The target is a Nudix hydrolase domain-containing protein.

Target sequence: MEIKNHFGVYCVCFENGKLLCIEKTRGPYQHRYDLPGGSQQLGEGLTETLTREVMEETGFTVRSYSNPRIYDVFVREELKNFMVHHVMALYDVEMNESAPQVTISEAVSDGANDSLGYIWMDIQEITEENASPLVLKVKSELLGFPELDKTSYMNWKVK

Starting minibinder sequence: SEKERLRPQAVAALQKVIAEEQGDPRLVGSAERLLALARKATTLEQMEIHYRRAMKAADPDHI

A model of the two together, with the target as the first chain:
Amino acid sequence: MEIKNHFGVYCVCFENGKLLCIEKTRGPYQHRYDLPGGSQQLGEGLTETLTREVMEETGFTVRSYSNPRIYDVFVREELKNFMVHHVMALYDVEMNESAPQVTISEAVSDGANDSLGYIWMDIQEITEENASPLVLKVKSELLGFPELDKTSYMNWKVK
Amino acid sequence: SEKERLRPQAVAALQKVIAEEQGDPRLVGSAERLLALARKATTLEQMEIHYRRAMKAADPDHI
């Protein structure tokens, strides 16, 4: 079984019982909630990746980051002959403002803010059916039961 | 300009998603919203953001 490595940097922003998530449109986690984040661009440090990906995916500006920690998962999509080893560097994040805005135009007709694709998810409502393995790791951590041991999804169903 | 280099690439990628992924209305809807943003971007910073979002949406294997 071929194993493909993927490393990314992700935001944990948890306020009032809700976790800041994005909705994935592509890949093994498509049509599920995932953490804001992604892969480093050439020459980026971890926190440069973090702040850039948060802005790109949510429009939020990061005020501070703390508590770096690492988890991993192994995910094989059902019927695939390869597995992804996903290593995630997580940071706790505080945002500059309570509501983001990605300015795309100064025109009066600009309604683009509703296209940012983020959502505040009640962690009690997070399940394997609606969330990525990254979000599931964070849910367990937030509930006081961090999943530190090897986690594998051998028949991951892509939605 | 760099902005004028990136915009056509983003637009083309998103138009391809809209044309080819009609069986996934949530993906098509997201691509249509990104297309509007890419067309309206007025600064290099905005255009770079929407270019990267477009490339993510166009990659079926994006993690």

Every structure and every verdict on binding here comes from computation, not from measurement.

What happens when the starting binder takes the substitutions R53F and P60Q?

Prediction: The effect is strongly negative, so the starting sequence remains the working design. Binder P60 rests against target R26 and shares a backbone hydrogen bond with target G27, while binder R53 only grazes the target. The mutant cannot be placed reliably, so its contacts offer no explanation.

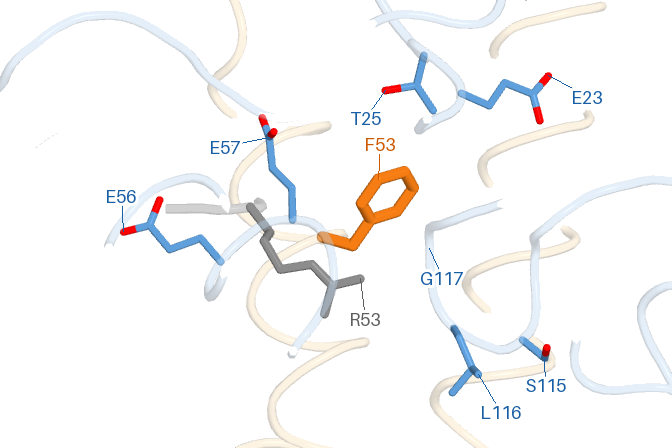
R53F near target E56 and L116, with the old side chain gray, the new one orange and target residues blue. The close-ups each come from a single predicted structure, whose polar contacts are dashed; some don't hold up in repeat predictions, and the text doesn't count them.

How does the binder fare with S30V in helix 2 and A57V in helix 3?

Prediction: The pair is predicted to boost binding, and both substitutions enter the working design. Valine 30 packs against target T25, which serine only brushed, while position 57 keeps its backbone hydrogen bond to target R26. Added nonpolar surface may help, though neither substitution is tested alone.

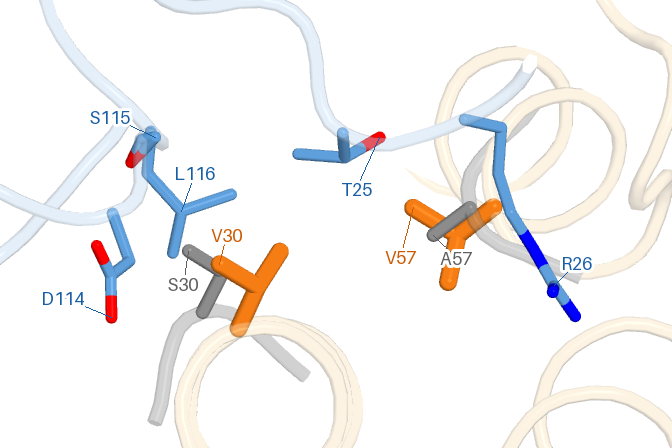
S30V and A57V with target T25, R26 and L116.

What do R26Y and K56D do to the working design?

Prediction: Modelled affinity falls sharply, and neither is kept. Tyrosine 26 replaces a salt bridge to target E23 with a hydrogen bond and packing. Aspartate 56 gives up lysine's salt bridges to target E53 and E57. Removing positive charge opposite these acidic residues is a likely cause.

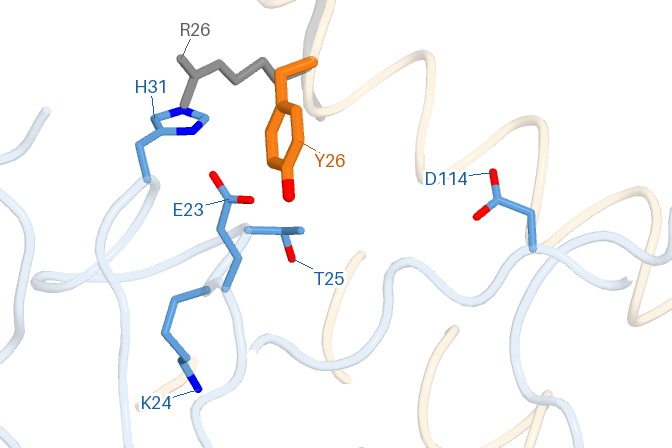
R26Y beside target E23, T25 and H31.

What is the effect of combining D24I with L34D?

Prediction: This mutant is far less likely to bind, by the model, and is set aside. The binder's loop residue 24 loses its hydrogen bond to target H31, and position 34 loses a light touch on target L116, a poor partner for aspartate. The salt bridge from binder E21 to target R26 also disappears.

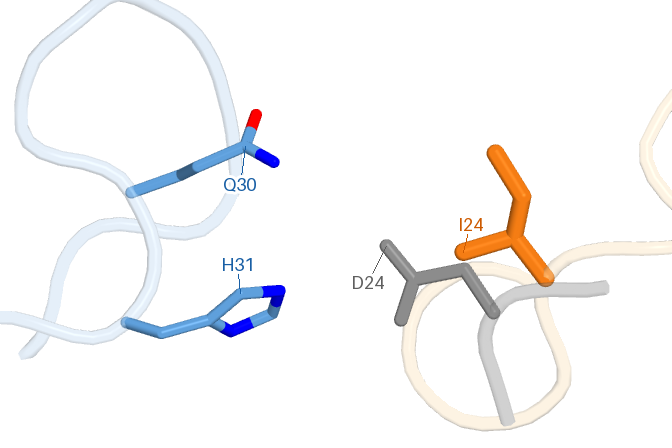
D24I with target Q30 and H31.

How about D24A together with I49T?

Prediction: The pair is predicted to be very damaging and is dropped. Alanine cannot supply aspartate's side-chain hydrogen bond to target H31, and threonine is smaller and more polar than the isoleucine lying against target E56 and I104. Either could matter, but the model finds no dependable arrangement for this complex.

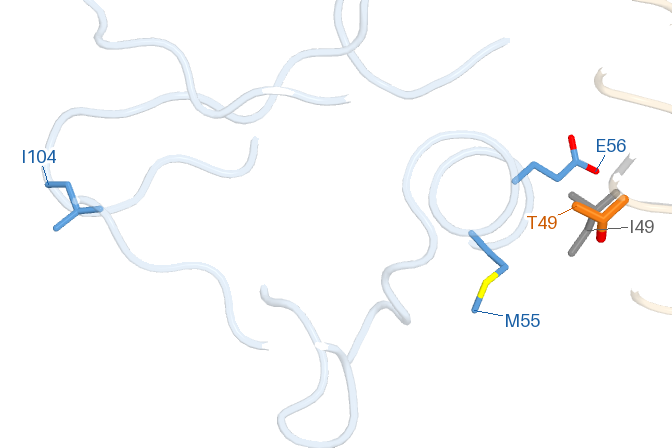
I49T near target M55, E56 and I104.

What follows from R33K and L37K, both in helix 2?

Prediction: They are predicted to be tolerated, with no clear gain, and the working design stays as it is. Position 33 meets the target only lightly with either side chain. Lysine 37 settles against target L116, perhaps offsetting hydrogen bonds lost from binder R53 and H62.

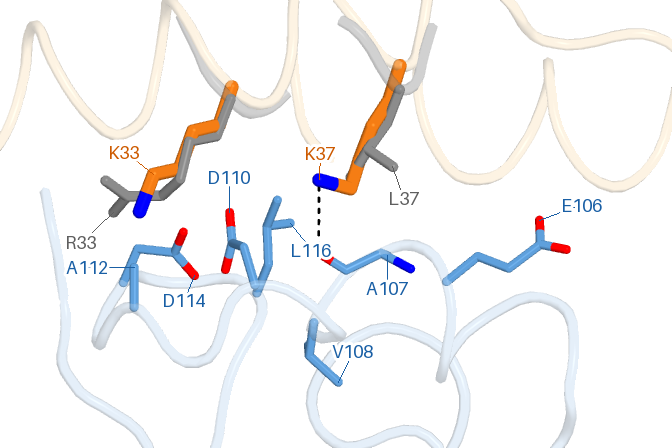
L37K and R33K with target E106, A112 and L116.

How does a mutant carrying L27R and I49V compare?

Prediction: Computed affinity falls steeply, and the mutant is discarded. Arginine 27 gains hydrogen bonds to target T25 and Q30 but brings its positive charge close to target R26. Valine 49 still packs against target E56, though no longer against target I104. Repulsion may contribute, as may the loss of binder P60's bond to target G27.

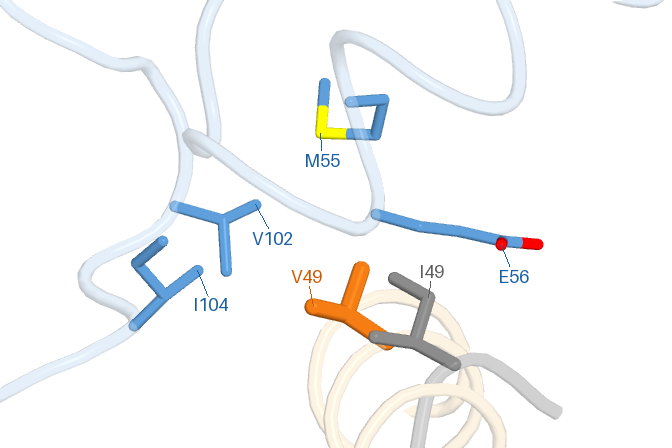
I49V among target M55, E56, V102 and I104.

What comes of P60D and I63Y in the binder's C-terminal loop?

Prediction: They are expected to diminish binding greatly and are not retained. Tyrosine 63 preserves isoleucine's contacts with target H6, K24, P28 and V84. Aspartate 60 loses proline's packing on target R26 and its backbone bond to target G27. Proline's rigidity may help shape this loop, although a cost from the bulkier tyrosine cannot be excluded.

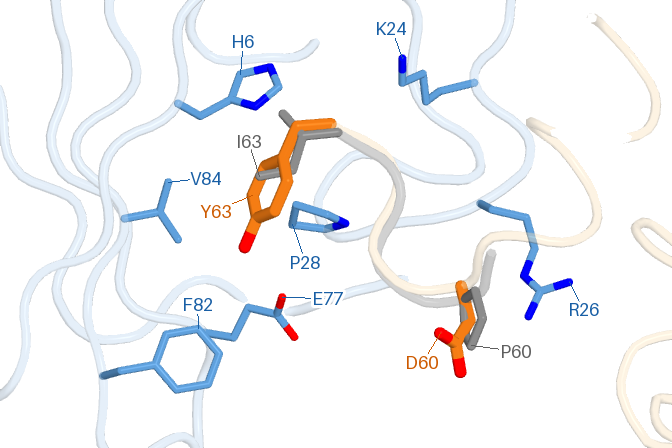
I63Y and P60D with target H6, R26, P28 and V84.

What if the binder receives K56R and I63R?

Prediction: Binding becomes much less likely, by the model, and both are rejected. Binder K56 pairs with target E53 and E57, while binder I63 nestles against target H6, P28 and V84. A charged residue may suit that largely nonpolar patch poorly, but the mutant's placement is too uncertain to tell.

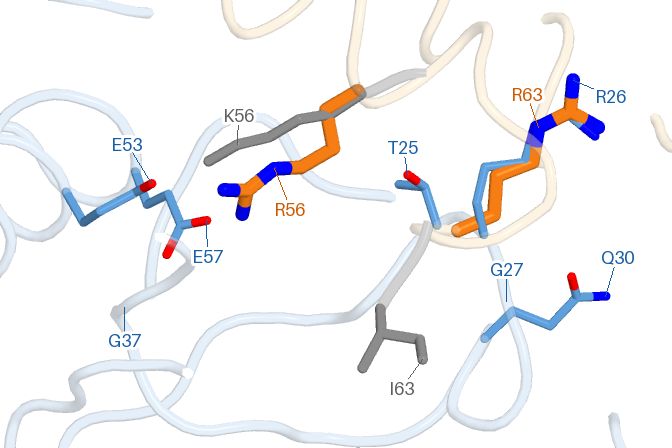
I63R and K56R, with the mutant laid onto the earlier design's pose, near target R26, G27, E53 and E57.

Do D61F and H62N change the outlook?

Prediction: The modelled effect is about neutral, and neither is adopted. Position 61 stays at the fringe of the interface, and asparagine 62 makes a hydrogen bond to target K24 just as histidine does. Keeping that bond may explain why so little changes.

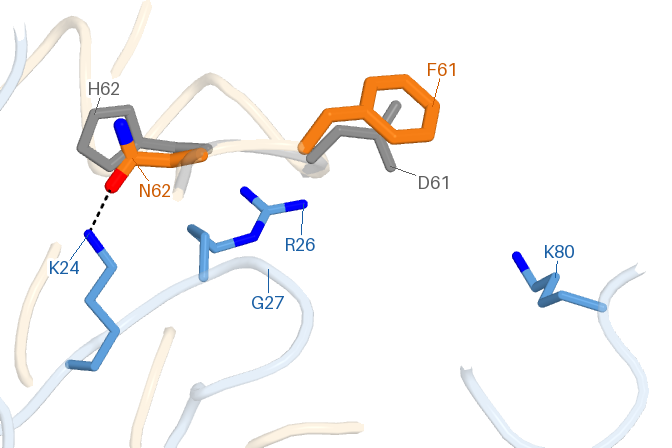
H62N and D61F with target K24, G27 and K80.

What results from pairing R33K with H50Y?

Prediction: The pair is predicted to be advantageous and joins the working design. Tyrosine 50, in helix 3, packs against target I104, which histidine only skimmed, while lysine 33 remains peripheral. A larger ring against a nonpolar side chain is a plausible benefit, but binder L37 also gains contact with target A107, and H50Y is never tested alone.

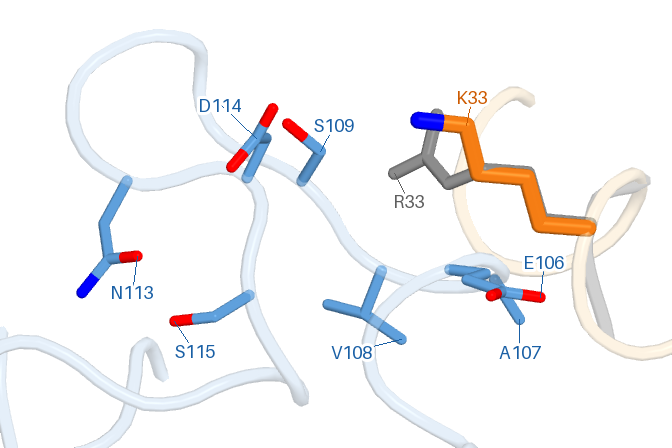
R33K near target A107, V108 and N113.

How does the working design respond to R53L and K56R?

Prediction: The computed effect is heavily negative, so both are left behind. Binder R53 hydrogen-bonds to the backbone of target E56, which a leucine side chain cannot do. Arginine 56 keeps lysine's charge but may fit target E53 and E57 differently. Without a trustworthy mutant complex, these explanations remain guesses.

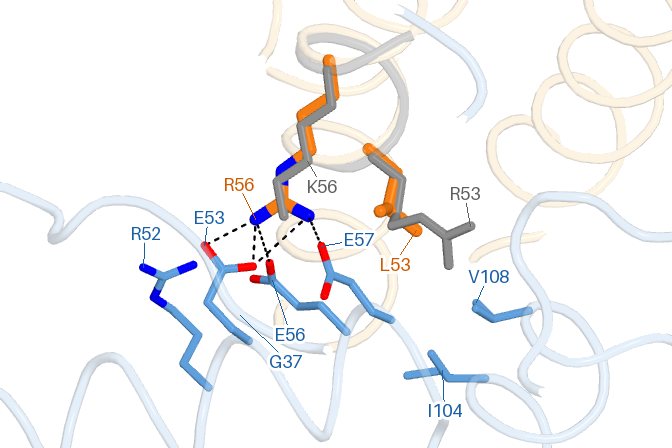
K56R and R53L with target E53, E56 and E57.

What is the outcome of L27T with R52H?

Prediction: Modelled affinity rises, and both substitutions are carried forward. Threonine 27 keeps contact with target R26 and adds target T25. Binder R52 formed a salt bridge with target E56 but sat close to the target's own R52, whereas histidine hydrogen-bonds to target Q41 and E56. Relief of repulsion and the extra packing may both contribute.

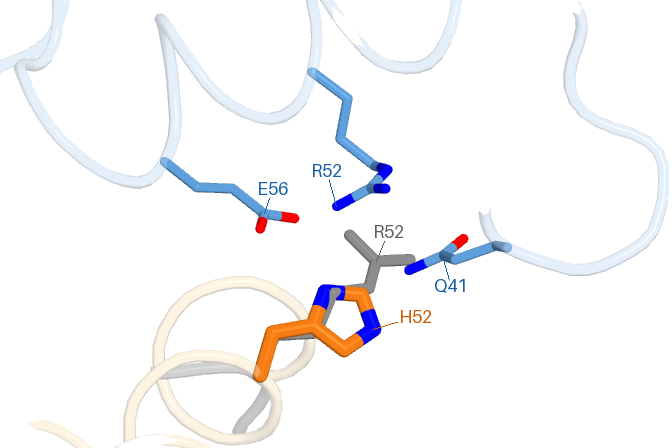
Binder R52H beside target Q41, R52 and E56.

Where do V30I and L34V leave the binder?

Prediction: It is far less likely to bind, by the model, so the working design is unchanged. Binder V30 now packs against target T25, S115 and L116, but isoleucine retains only the first. The shorter valine 34 loses leucine's contact with target L116. Shape seems to matter here, since both substitutions remain nonpolar.

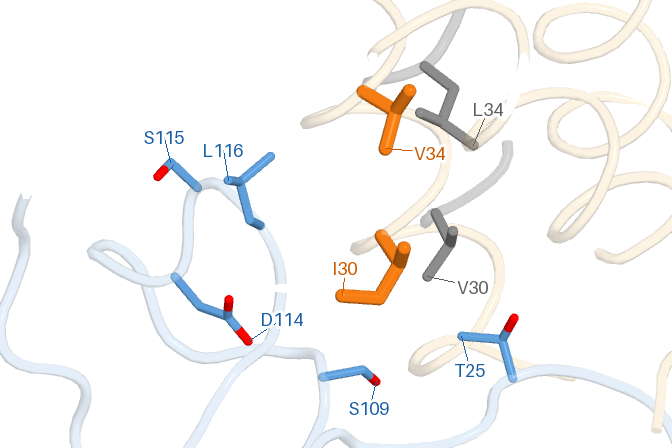
V30I and L34V with target T25, S115 and L116.

What happens with K33F and L37H?

Prediction: These are predicted to be highly damaging, and neither is kept. Phenylalanine 33 lies against target I104, S105 and E106 instead of target L116, while histidine 37 makes little contact. Binder L34 also loses its packing on target L116, and binder H52 its bond to target Q41. The new aromatic contacts apparently do not compensate.

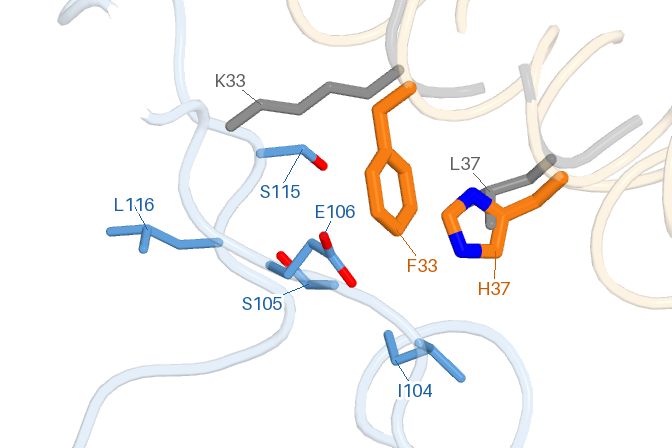
K33F and L37H near target I104, E106 and L116.

What effect do V30A and P60A have?

Prediction: Expected affinity falls a long way, and the mutant is not taken up. Alanine 30 scarcely reaches target T25, S115 and L116, while alanine 60 preserves the backbone bond to target G27. Lost packing at 30 is a reasonable explanation, though a more flexible loop or binder H52's lost bond to target Q41 could contribute.

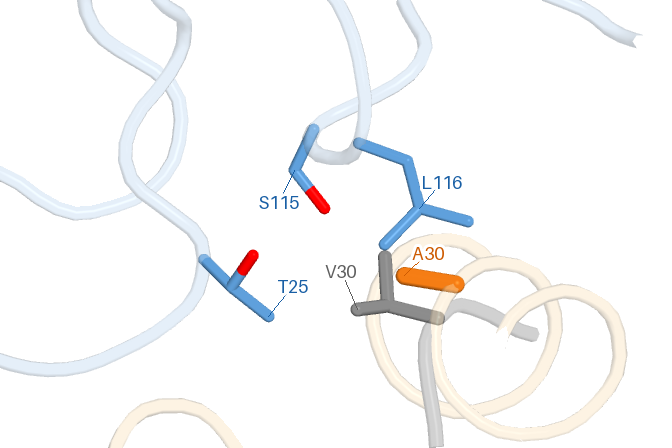
V30A with target T25, S115 and L116.

The best design overall carries L27T, S30V, R33K, H50Y, R52H and A57V. It is predicted to bind far better than the starting binder, and its interface is modelled with confidence.

Final sequence: SEKERLRPQAVAALQKVIAEEQGDPRTVGVAEKLLALARKATTLEQMEIYYHRAMKVADPDHI

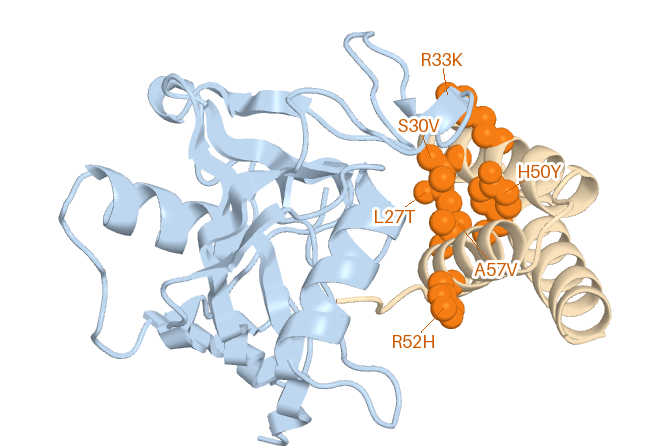
The whole final complex, with the target pale blue, the binder pale orange and side chains that differ from the start as orange spheres.

In and just before helix 2, the predictions favor matched charges and closely fitted packing. Binder E21 pairs with target R26, binder R26 with target E23, and binder D24 hydrogen-bonds to target H31. Threonine at 27, valine at 30, lysine at 33 and leucine at 34 together cover target T25, R26, S115 and L116.

In helix 3, they favor isoleucine at 49 against target M55 and E56, and a hydrogen-bonding histidine at 52 for target Q41 and E56. Arginine at 53 reaches the target backbone, lysine at 56 bridges target E53 and E57, and valine at 57 meets target T25. Tyrosine at 50 belongs to a favorable pair, although it is not a main contact in the final model. In the tail, the favored residues are proline at 60, a hydrogen-bonding side chain at 62, and isoleucine at 63 against target H6, P28, V84 and H86.

The predictions argue against removing the binder's charges at 24, 26, 53 and 56, resizing 30, shortening 34 or 49, replacing proline 60, or putting arginine at 27, 56 or 63. Because the substitutions come in pairs, each of these single-position preferences is an inference.